# Reading a nanobody interface with a UPF0235 protein

The starting design is a nanobody that sets its three CDR loops against strands and neighbouring loops of UPF0235 protein KDB31_10990 from Acidimicrobiales.

Target: MSEAVWAQQTDRGWVLRIRVQPSAGRSKVVGEHGGALKVRVAAPANEGKANAELVRFLAKTLGVSRGSVELVSGERSRDKAVAVQCDADAIQGLASDLRGR

Starting nanobody: QVQLQESGGGLVQAGGSLRLSCAASGNILSNAVMGWYRQAPGKEREFVAGINVFGTDYADSVKGRFTISRDNAKNTVYLQMNSLKPEDTAVYYCAAKLFFSKPPYWGQGTQVTVSS

Structure prediction before any mutation:
């Protein structure tokens, strides 16, 4: 079982280390870099809109409701910590997909 | 319930140092973002420093002068404050933001006063 350096299991789910890149294109997971999951976010650089799109995108990507995703630090930073209530299989699946690239 | 107890505040001359401590009841450090906030008279409470499992974050006004750290065995978070300035004078509060929980838990605060 591969461990993702950008994800830490907690009693309440997972905390992810995210590096956000603003984009005019669609949101996507770009890869792993510097111990973070790089995520391109299709939103203007406006902090509120980019944060909302990040939450929406991560919920969709991990197959959970938006209430299961919480931005916990880095609200005004591209370096963010995001708490997620999801199964370990979702985290491991994403990590395996990225490493198989 | 989580209880937070700050200590280490006091009066110090400008350029001096203080170390604040925040002892938490319960084993919560891995399930929360811990942080320090401060409130000067007549101002809103403002973020100073935060710590989680991945690292630390600081307000621009304290970067390079303050260091947040934690001791998981003692369930305690610290704020080392160096090169203190009169504008650092405030009540400093410890906070614990448990993931997916309602409002953060707050300590009662500790006064830091920096004289010229």
């Amino acid at each position: 079982m591969s461990e993702a350096v950008w994800a830490q299991q907690t009693d309440r789910g997972w905390v992810l280390r995210i590096r956000v890149q603003p984009s005019a294109g669609r949101s996507k997971v770009v890869g792993e870099h510097g111990g973070a999951l790089k995520v391109r976010v299709a939103a203007p650089a406006n902090e509120g809109k980019a944060n909302a799109e990040l939450v929406r995108f991560l919920a969709k990507t991990l197959g959970v409701s938006r209430g299961s995703v919480e931005l916990v630090s880095g609200e005004r930073s591209r370096d963010k910590a995001v708490a997620v209530q999801c199964d370990a299989d979702a985290i491991q699946g994403l990590a395996s997909d990225l490493r198989g690239r | 319930q989580v209880q937070l107890q700050e200590s280490g505040g006091g009066l110090v001359q400008a350029g001096g140092s203080l170390r604040l401590s925040c002892a938490a009841s319960g084993n919560i450090l891995s399930n929360a973002v811990m942080g320090w906030y401060r409130q000067a008279p007549g101002k809103e409470r403002e973020f100073v420093a935060g710590i989680n499992v991945f690292g630390t974050d600081y307000a621009d006004s304290v970067k390079g002068r303050f260091t947040i750290s934690r001791d998981n065995a003692k369930n305690t978070v610290y704020l080392q404050m160096n090169s203190l300035k009169p504008e650092d004078t405030a009540v400093y509060y410890c906070a614990a933001k448990l993931f997916f929980s309602k409002p953060p838990y707050w300590g009662q605060g500790t006064q830091v006063t920096v004289s010229s």

Numbering is sequential along each chain. In the binder's CDR1, N31 hydrogen-bonds to target D11, and V33 rests on target V72. In CDR2, N52 hydrogen-bonds to target S73, while V53 and F54 lie near target Q8. In CDR3, F99 and F100 both meet target A83.

All structures and outcomes here are computed, so real binding may differ. Each candidate makes swaps in the reference, the best design so far. Swapped residues are the binder's, and the partners they touch are the target's.

## 1. F99→R and F100→N

F99 lies against V15, V72 and A83, and F100 covers S68 to E70 and A83 to Q85. Their backbones hydrogen-bond to R12 and E70, respectively. Are these swaps harmful or helpful?

Prediction: Harmful, apparently. The candidate has no reliable placement on the target. Charged and polar replacements probably suit these largely nonpolar patches poorly.

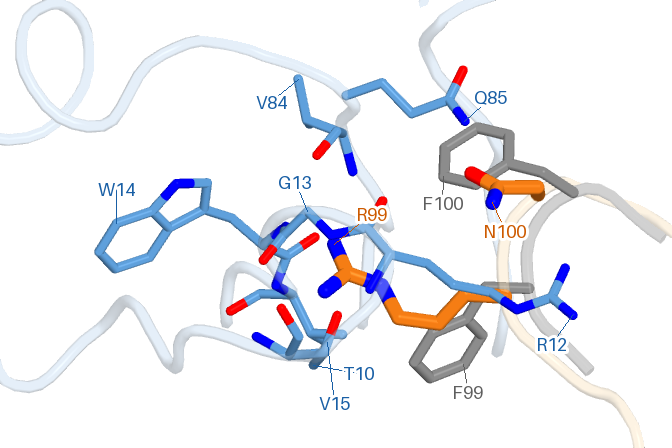
F99→R and F100→N overlaid on the reference pose, with old side chains gray, new ones orange, and target residues, including R12, V15 and Q85, blue. The close-ups each come from a single predicted structure, whose polar contacts are dashed; only those that persist from model to model count as bonds in the text.

## 2. F99→Y and S101→Y

F99 occupies the V15, V72 and A83 patch, while S101 has no steady partner. Is this candidate an improvement or a regression?

Prediction: A regression. Its position is uncertain. A hydroxyl at 99 may be unwelcome among nonpolar side chains, though either tyrosine could be responsible.

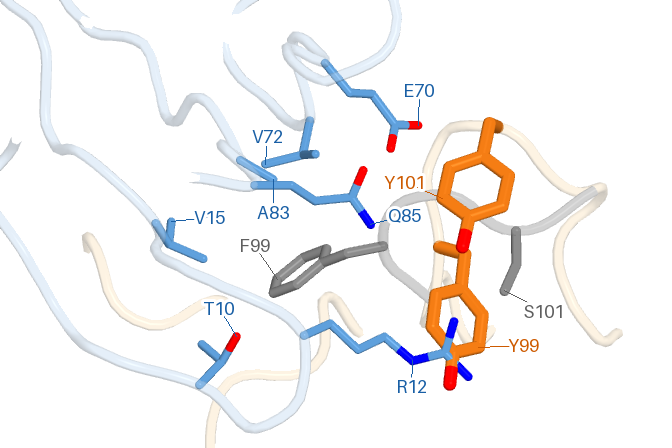
F99→Y and S101→Y overlaid on the reference pose near target R12, V15 and V72.

## 3. S30→N and V53→I

S30 grazes T10, and V53 rests on Q8. Would these swaps hurt how the binder sticks?

Prediction: No, they should help, and both enter the reference. I53 reaches V15 as well as Q8, while N30 only brushes T10 and V15. Binder N31 trades one hydrogen bond to D11 for bonds to T10 and the R12 backbone, and binder F54 leaves W6. Isoleucine's extra nonpolar reach may help, but neither swap is tested alone.

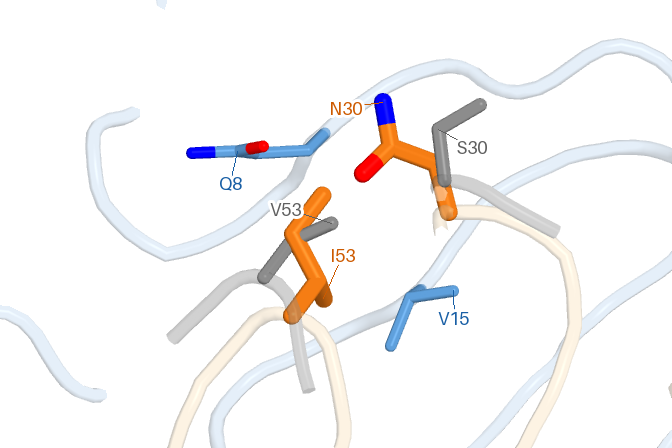
S30→N and V53→I with target Q8 and V15.

## 4. N31→S and S101→E

N31 now hydrogen-bonds to T10 and the backbones of D11 and R12, and S101 hydrogen-bonds to R12. How does this candidate compare with the reference?

Prediction: It probably outperforms it by a wide margin, and becomes the new reference. S31 hydrogen-bonds to D11 and leans on R12, while E101 forms a salt bridge with R12. Binder F99 gains packing against R12, and binder K97 loses a salt bridge to E70. Pairing glutamate with arginine plausibly helps, though the smaller residue at 31 may share the credit.

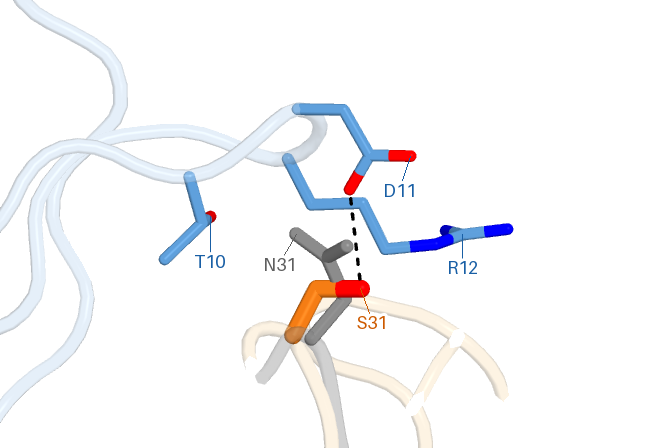
N31→S beside target T10, D11 and R12.

## 5. F54→I and F99→Y

F54 spans A7, Q8 and V15 to R17, while F99 touches R12, V15, V72 and A83. Do these swaps make a better binder?

Prediction: No, a much worse one is expected. The binder shifts, I54 touches only R17 and A81, and Y99 loses both packing and the backbone bond to R12. Isoleucine probably cannot cover the strands as a flat ring does, but tyrosine may also contribute.

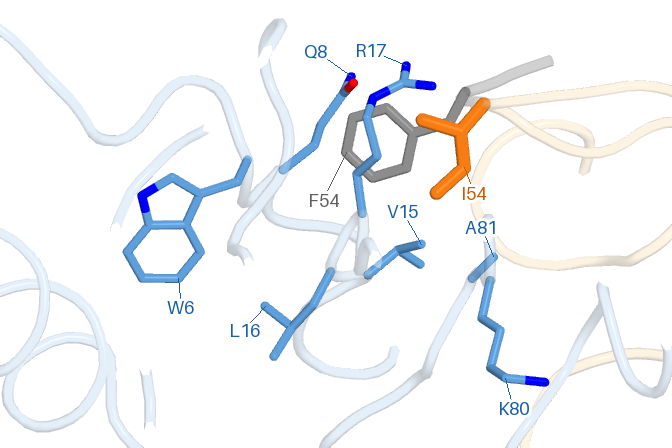
F54→I among target Q8, V15, R17 and A81.

## 6. I53→Y and F99→I

I53 contacts Q8 and V15, and F99 links R12 with the nonpolar patch. Is this pair harmful or helpful?

Prediction: Very harmful, apparently. Y53 adds T10, but I99 loses V15 and the backbone bond to R12, and binder F54 leaves A7. Isoleucine may be too short to fill the site at 99, although its effect is not isolated.

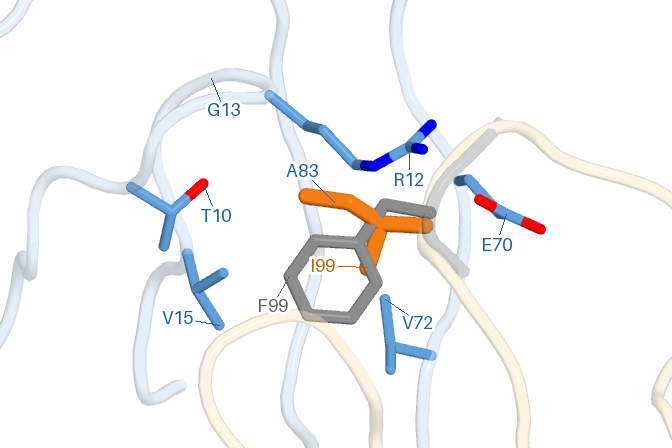
F99→I among target R12, V15, V72 and A83.

## 7. S31→T

S31 hydrogen-bonds to D11 and sits against R12. Is threonine an improvement or a regression?

Prediction: A large regression. T31 touches both residues but lacks the hydrogen bond, while binder K97 regains its bridge to E70. The added methyl may keep the hydroxyl from lining up with this loop.

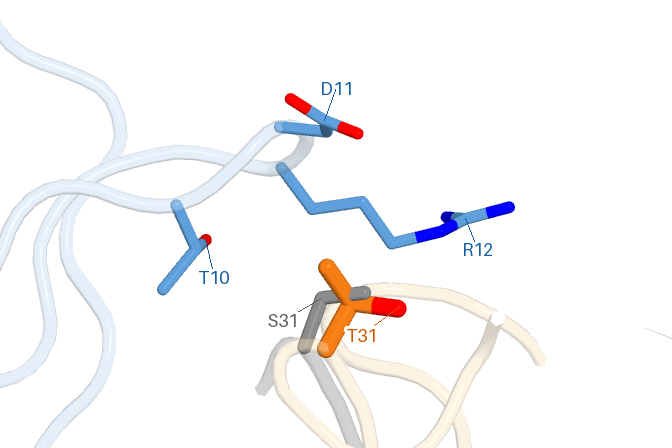
S31→T beside target T10, D11 and R12.

## 8. F99→V

F99 reaches R12, V15, V72 and A83. Would valine hurt the binder's hold?

Prediction: Yes, it is predicted to hurt badly. No dependable pose emerges. Since this swap stands alone, it suggests that being nonpolar is not enough here, and that the ring's size and shape matter.

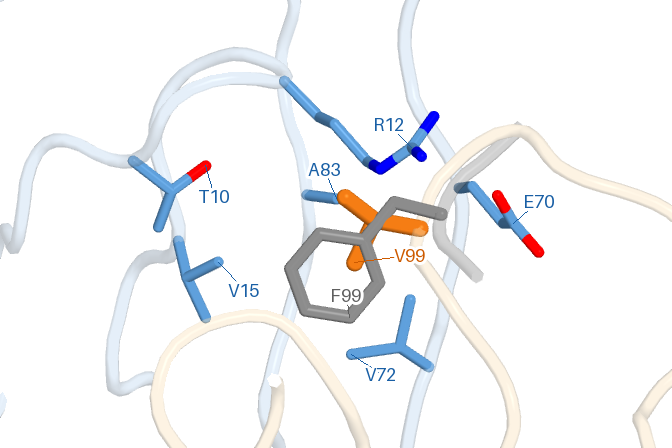
F99→V with target R12, V15, V72 and A83.

## 9. N30→G and S31→P

N30 skims T10 and V15, while S31 engages D11 and R12. How does this pair measure up to the reference?

Prediction: It probably falls far short. Neither new residue keeps a steady contact, binder F54 loses A7 and Q8, and binder F99 loses its backbone bond to R12. Flexible glycine beside rigid proline, which has no hydroxyl, may reshape CDR1 and disturb the other loops.

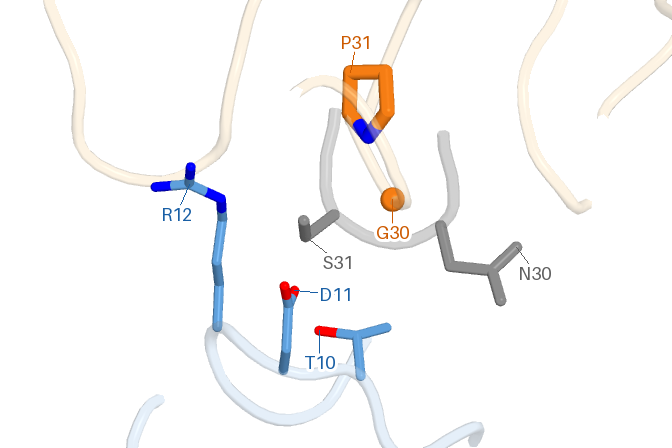
N30→G and S31→P near target T10, D11 and R12.

## 10. N52→M and F100→M

N52 hydrogen-bonds to S73, and F100 spans S68 to E70 and A83 to Q85. Do methionines make a better binder?

Prediction: No, likely a worse one. M52 exchanges the hydrogen bond for contact with V72 and A81, and M100 loses V69 and V84. Binder F54 also leaves A7, and binder F99 leaves R12. Flexible chains may be poor substitutes for a polar link, a broad ring, or both.

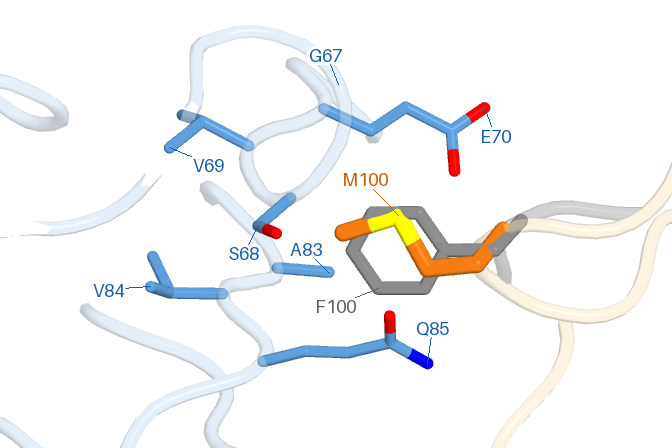
F100→M among target S68, V69, E70 and V84.

## 11. F100→W

F100 touches V69, V84 and their neighbours, with a backbone bond to E70. Is a larger ring harmful or helpful?

Prediction: Strongly harmful, it appears. W100 keeps that bond and adds one to the G67 backbone, but loses V69. Packing against R12 passes from binder F99 to E101, and binder K97 bridges to E70 again. Tryptophan may fit too awkwardly for the added bonds to compensate.

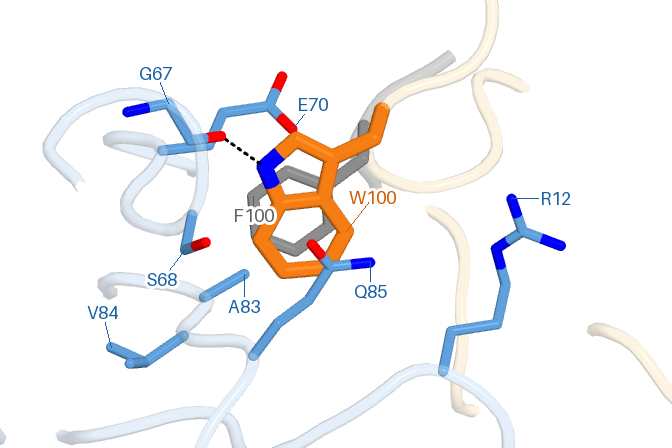
F100→W near target G67, S68, E70 and Q85.

## 12. G55→I

G55 has no lasting contact with the target. Is isoleucine an improvement or a regression?

Prediction: An improvement, and the swap joins the reference. I55 settles against D79, K80 and A81, although binder F99 loses its packing against R12. The new side chain probably buries unused surface, since even charged residues offer carbon atoms to rest on.

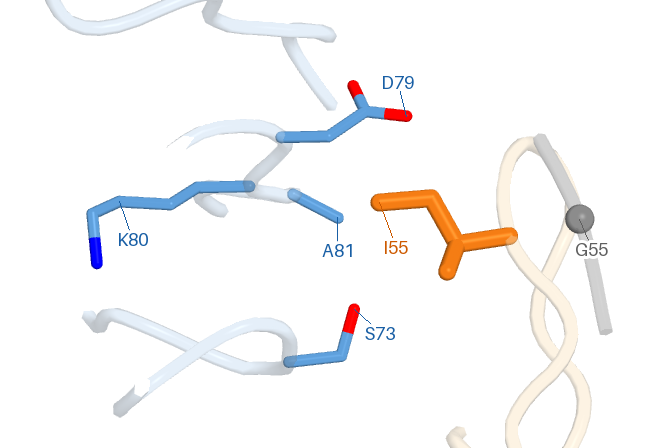
G55→I with target S73, D79, K80 and A81.

## 13. F100→Y

F100 still covers S68 to E70 and A83 to Q85. Would adding a hydroxyl hurt binding?

Prediction: Yes, a severe loss is expected. The candidate cannot be placed with confidence, so contacts offer no explanation. The site may lack room or a partner for a polar group at the ring's tip.

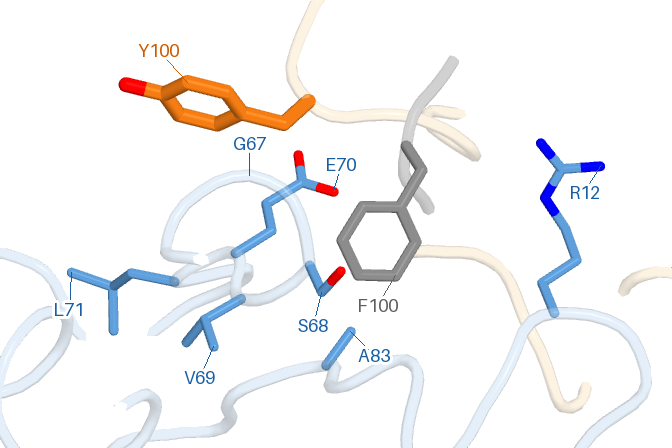
F100→Y overlaid on the reference pose near target S68, V69, E70 and A83.

## 14. N30→S and F54→Q

N30 lightly touches T10 and V15, while F54 now covers W6 to Q8 and V15 to R17. How does this candidate fare against the reference?

Prediction: It probably underperforms. S30 grazes only T10. Q54 hydrogen-bonds to the V15 backbone but gives up W6, A7 and L16, while binder F99 regains packing against R12. Lost ring coverage seems the likelier cause, given how little position 30 touches.

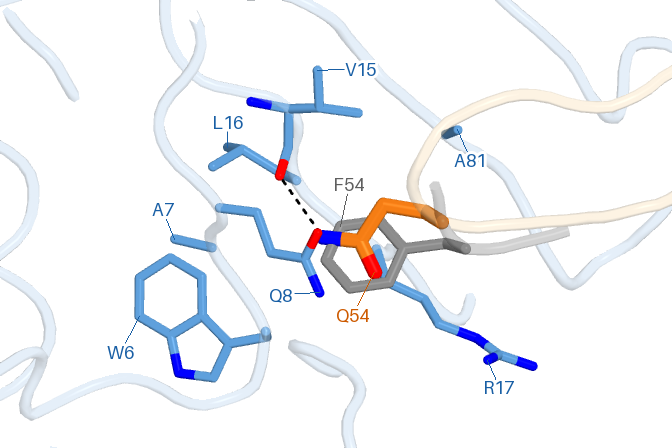
F54→Q among target W6, A7, V15 and L16.

## 15. F100→S and E101→Q

F100 fills the site around V69 and V84, and E101 pairs with R12. Do these swaps make a better binder?

Prediction: No, the modelled binder is far worse, with no trustworthy pose. Removing the ring and the negative charge probably sacrifices both packing and the salt bridge, in unknown shares.

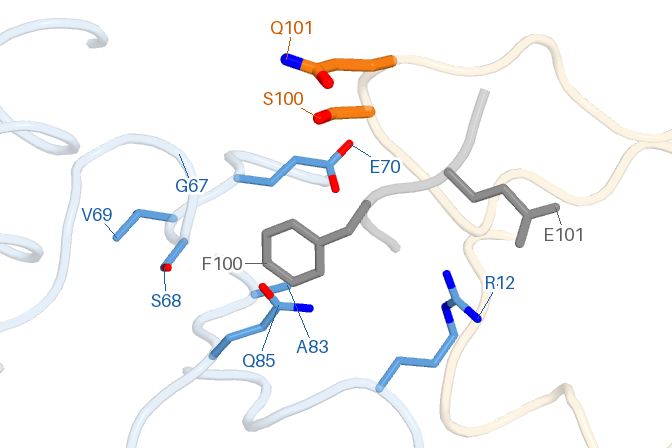
F100→S and E101→Q overlaid on the reference pose near target R12, V69 and E70.

## 16. F54→Y and F100→N

F54 lies across W6 to Q8 and V15 to R17, and F100 across the V69 and V84 site. Are these swaps harmful or helpful?

Prediction: Very harmful, apparently. The binding arrangement is unresolved. Losing F100 could be enough, judging from earlier candidates, so this says little about tyrosine at 54.

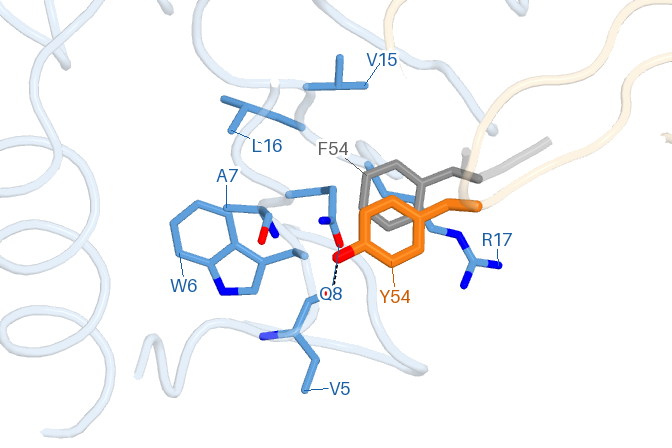
F54→Y with target W6, Q8, V15 and R17.

## What this target wants from a binder

The overall best is candidate 12, carrying S30→N, N31→S, V53→I, G55→I and S101→E. It is predicted to be far better than the start, with a confidently modelled interface.

Final nanobody: QVQLQESGGGLVQAGGSLRLSCAASGNILNSAVMGWYRQAPGKEREFVAGINIFITDYADSVKGRFTISRDNAKNTVYLQMNSLKPEDTAVYYCAAKLFFEKPPYWGQGTQVTVSS

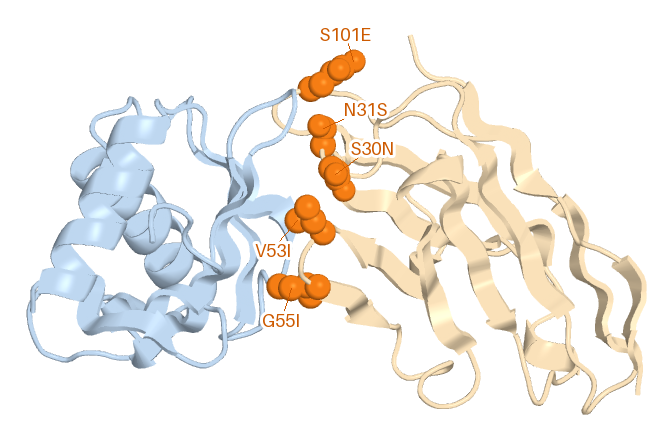
The final complex, with the target pale blue, the binder pale orange, and side chains that differ from the start as orange spheres.

The predictions favor phenylalanines at binder positions 54, 99 and 100 as the core of the interface. Single swaps support this at 99 and 100, while the evidence at 54 comes only from pairs. Around that core, they favor isoleucine at 55 against target D79 to A81, and probably at 53 against target Q8 and V15.

At target R12, the favored combination is a small serine at binder 31 and an acidic glutamate at 101, although serine's bond to target D11 is absent from the final model. Binder L98 also rests on R12, V33 meets target V72, and N52 supplies a hydrogen bond to target S73.

The predictions argue against smaller or more polar replacements for the core rings, tryptophan or tyrosine at 100, threonine at 31, and a glycine–proline pair at 30 and 31. On this target, an added hydrogen bond does not appear to make up for a lost close fit.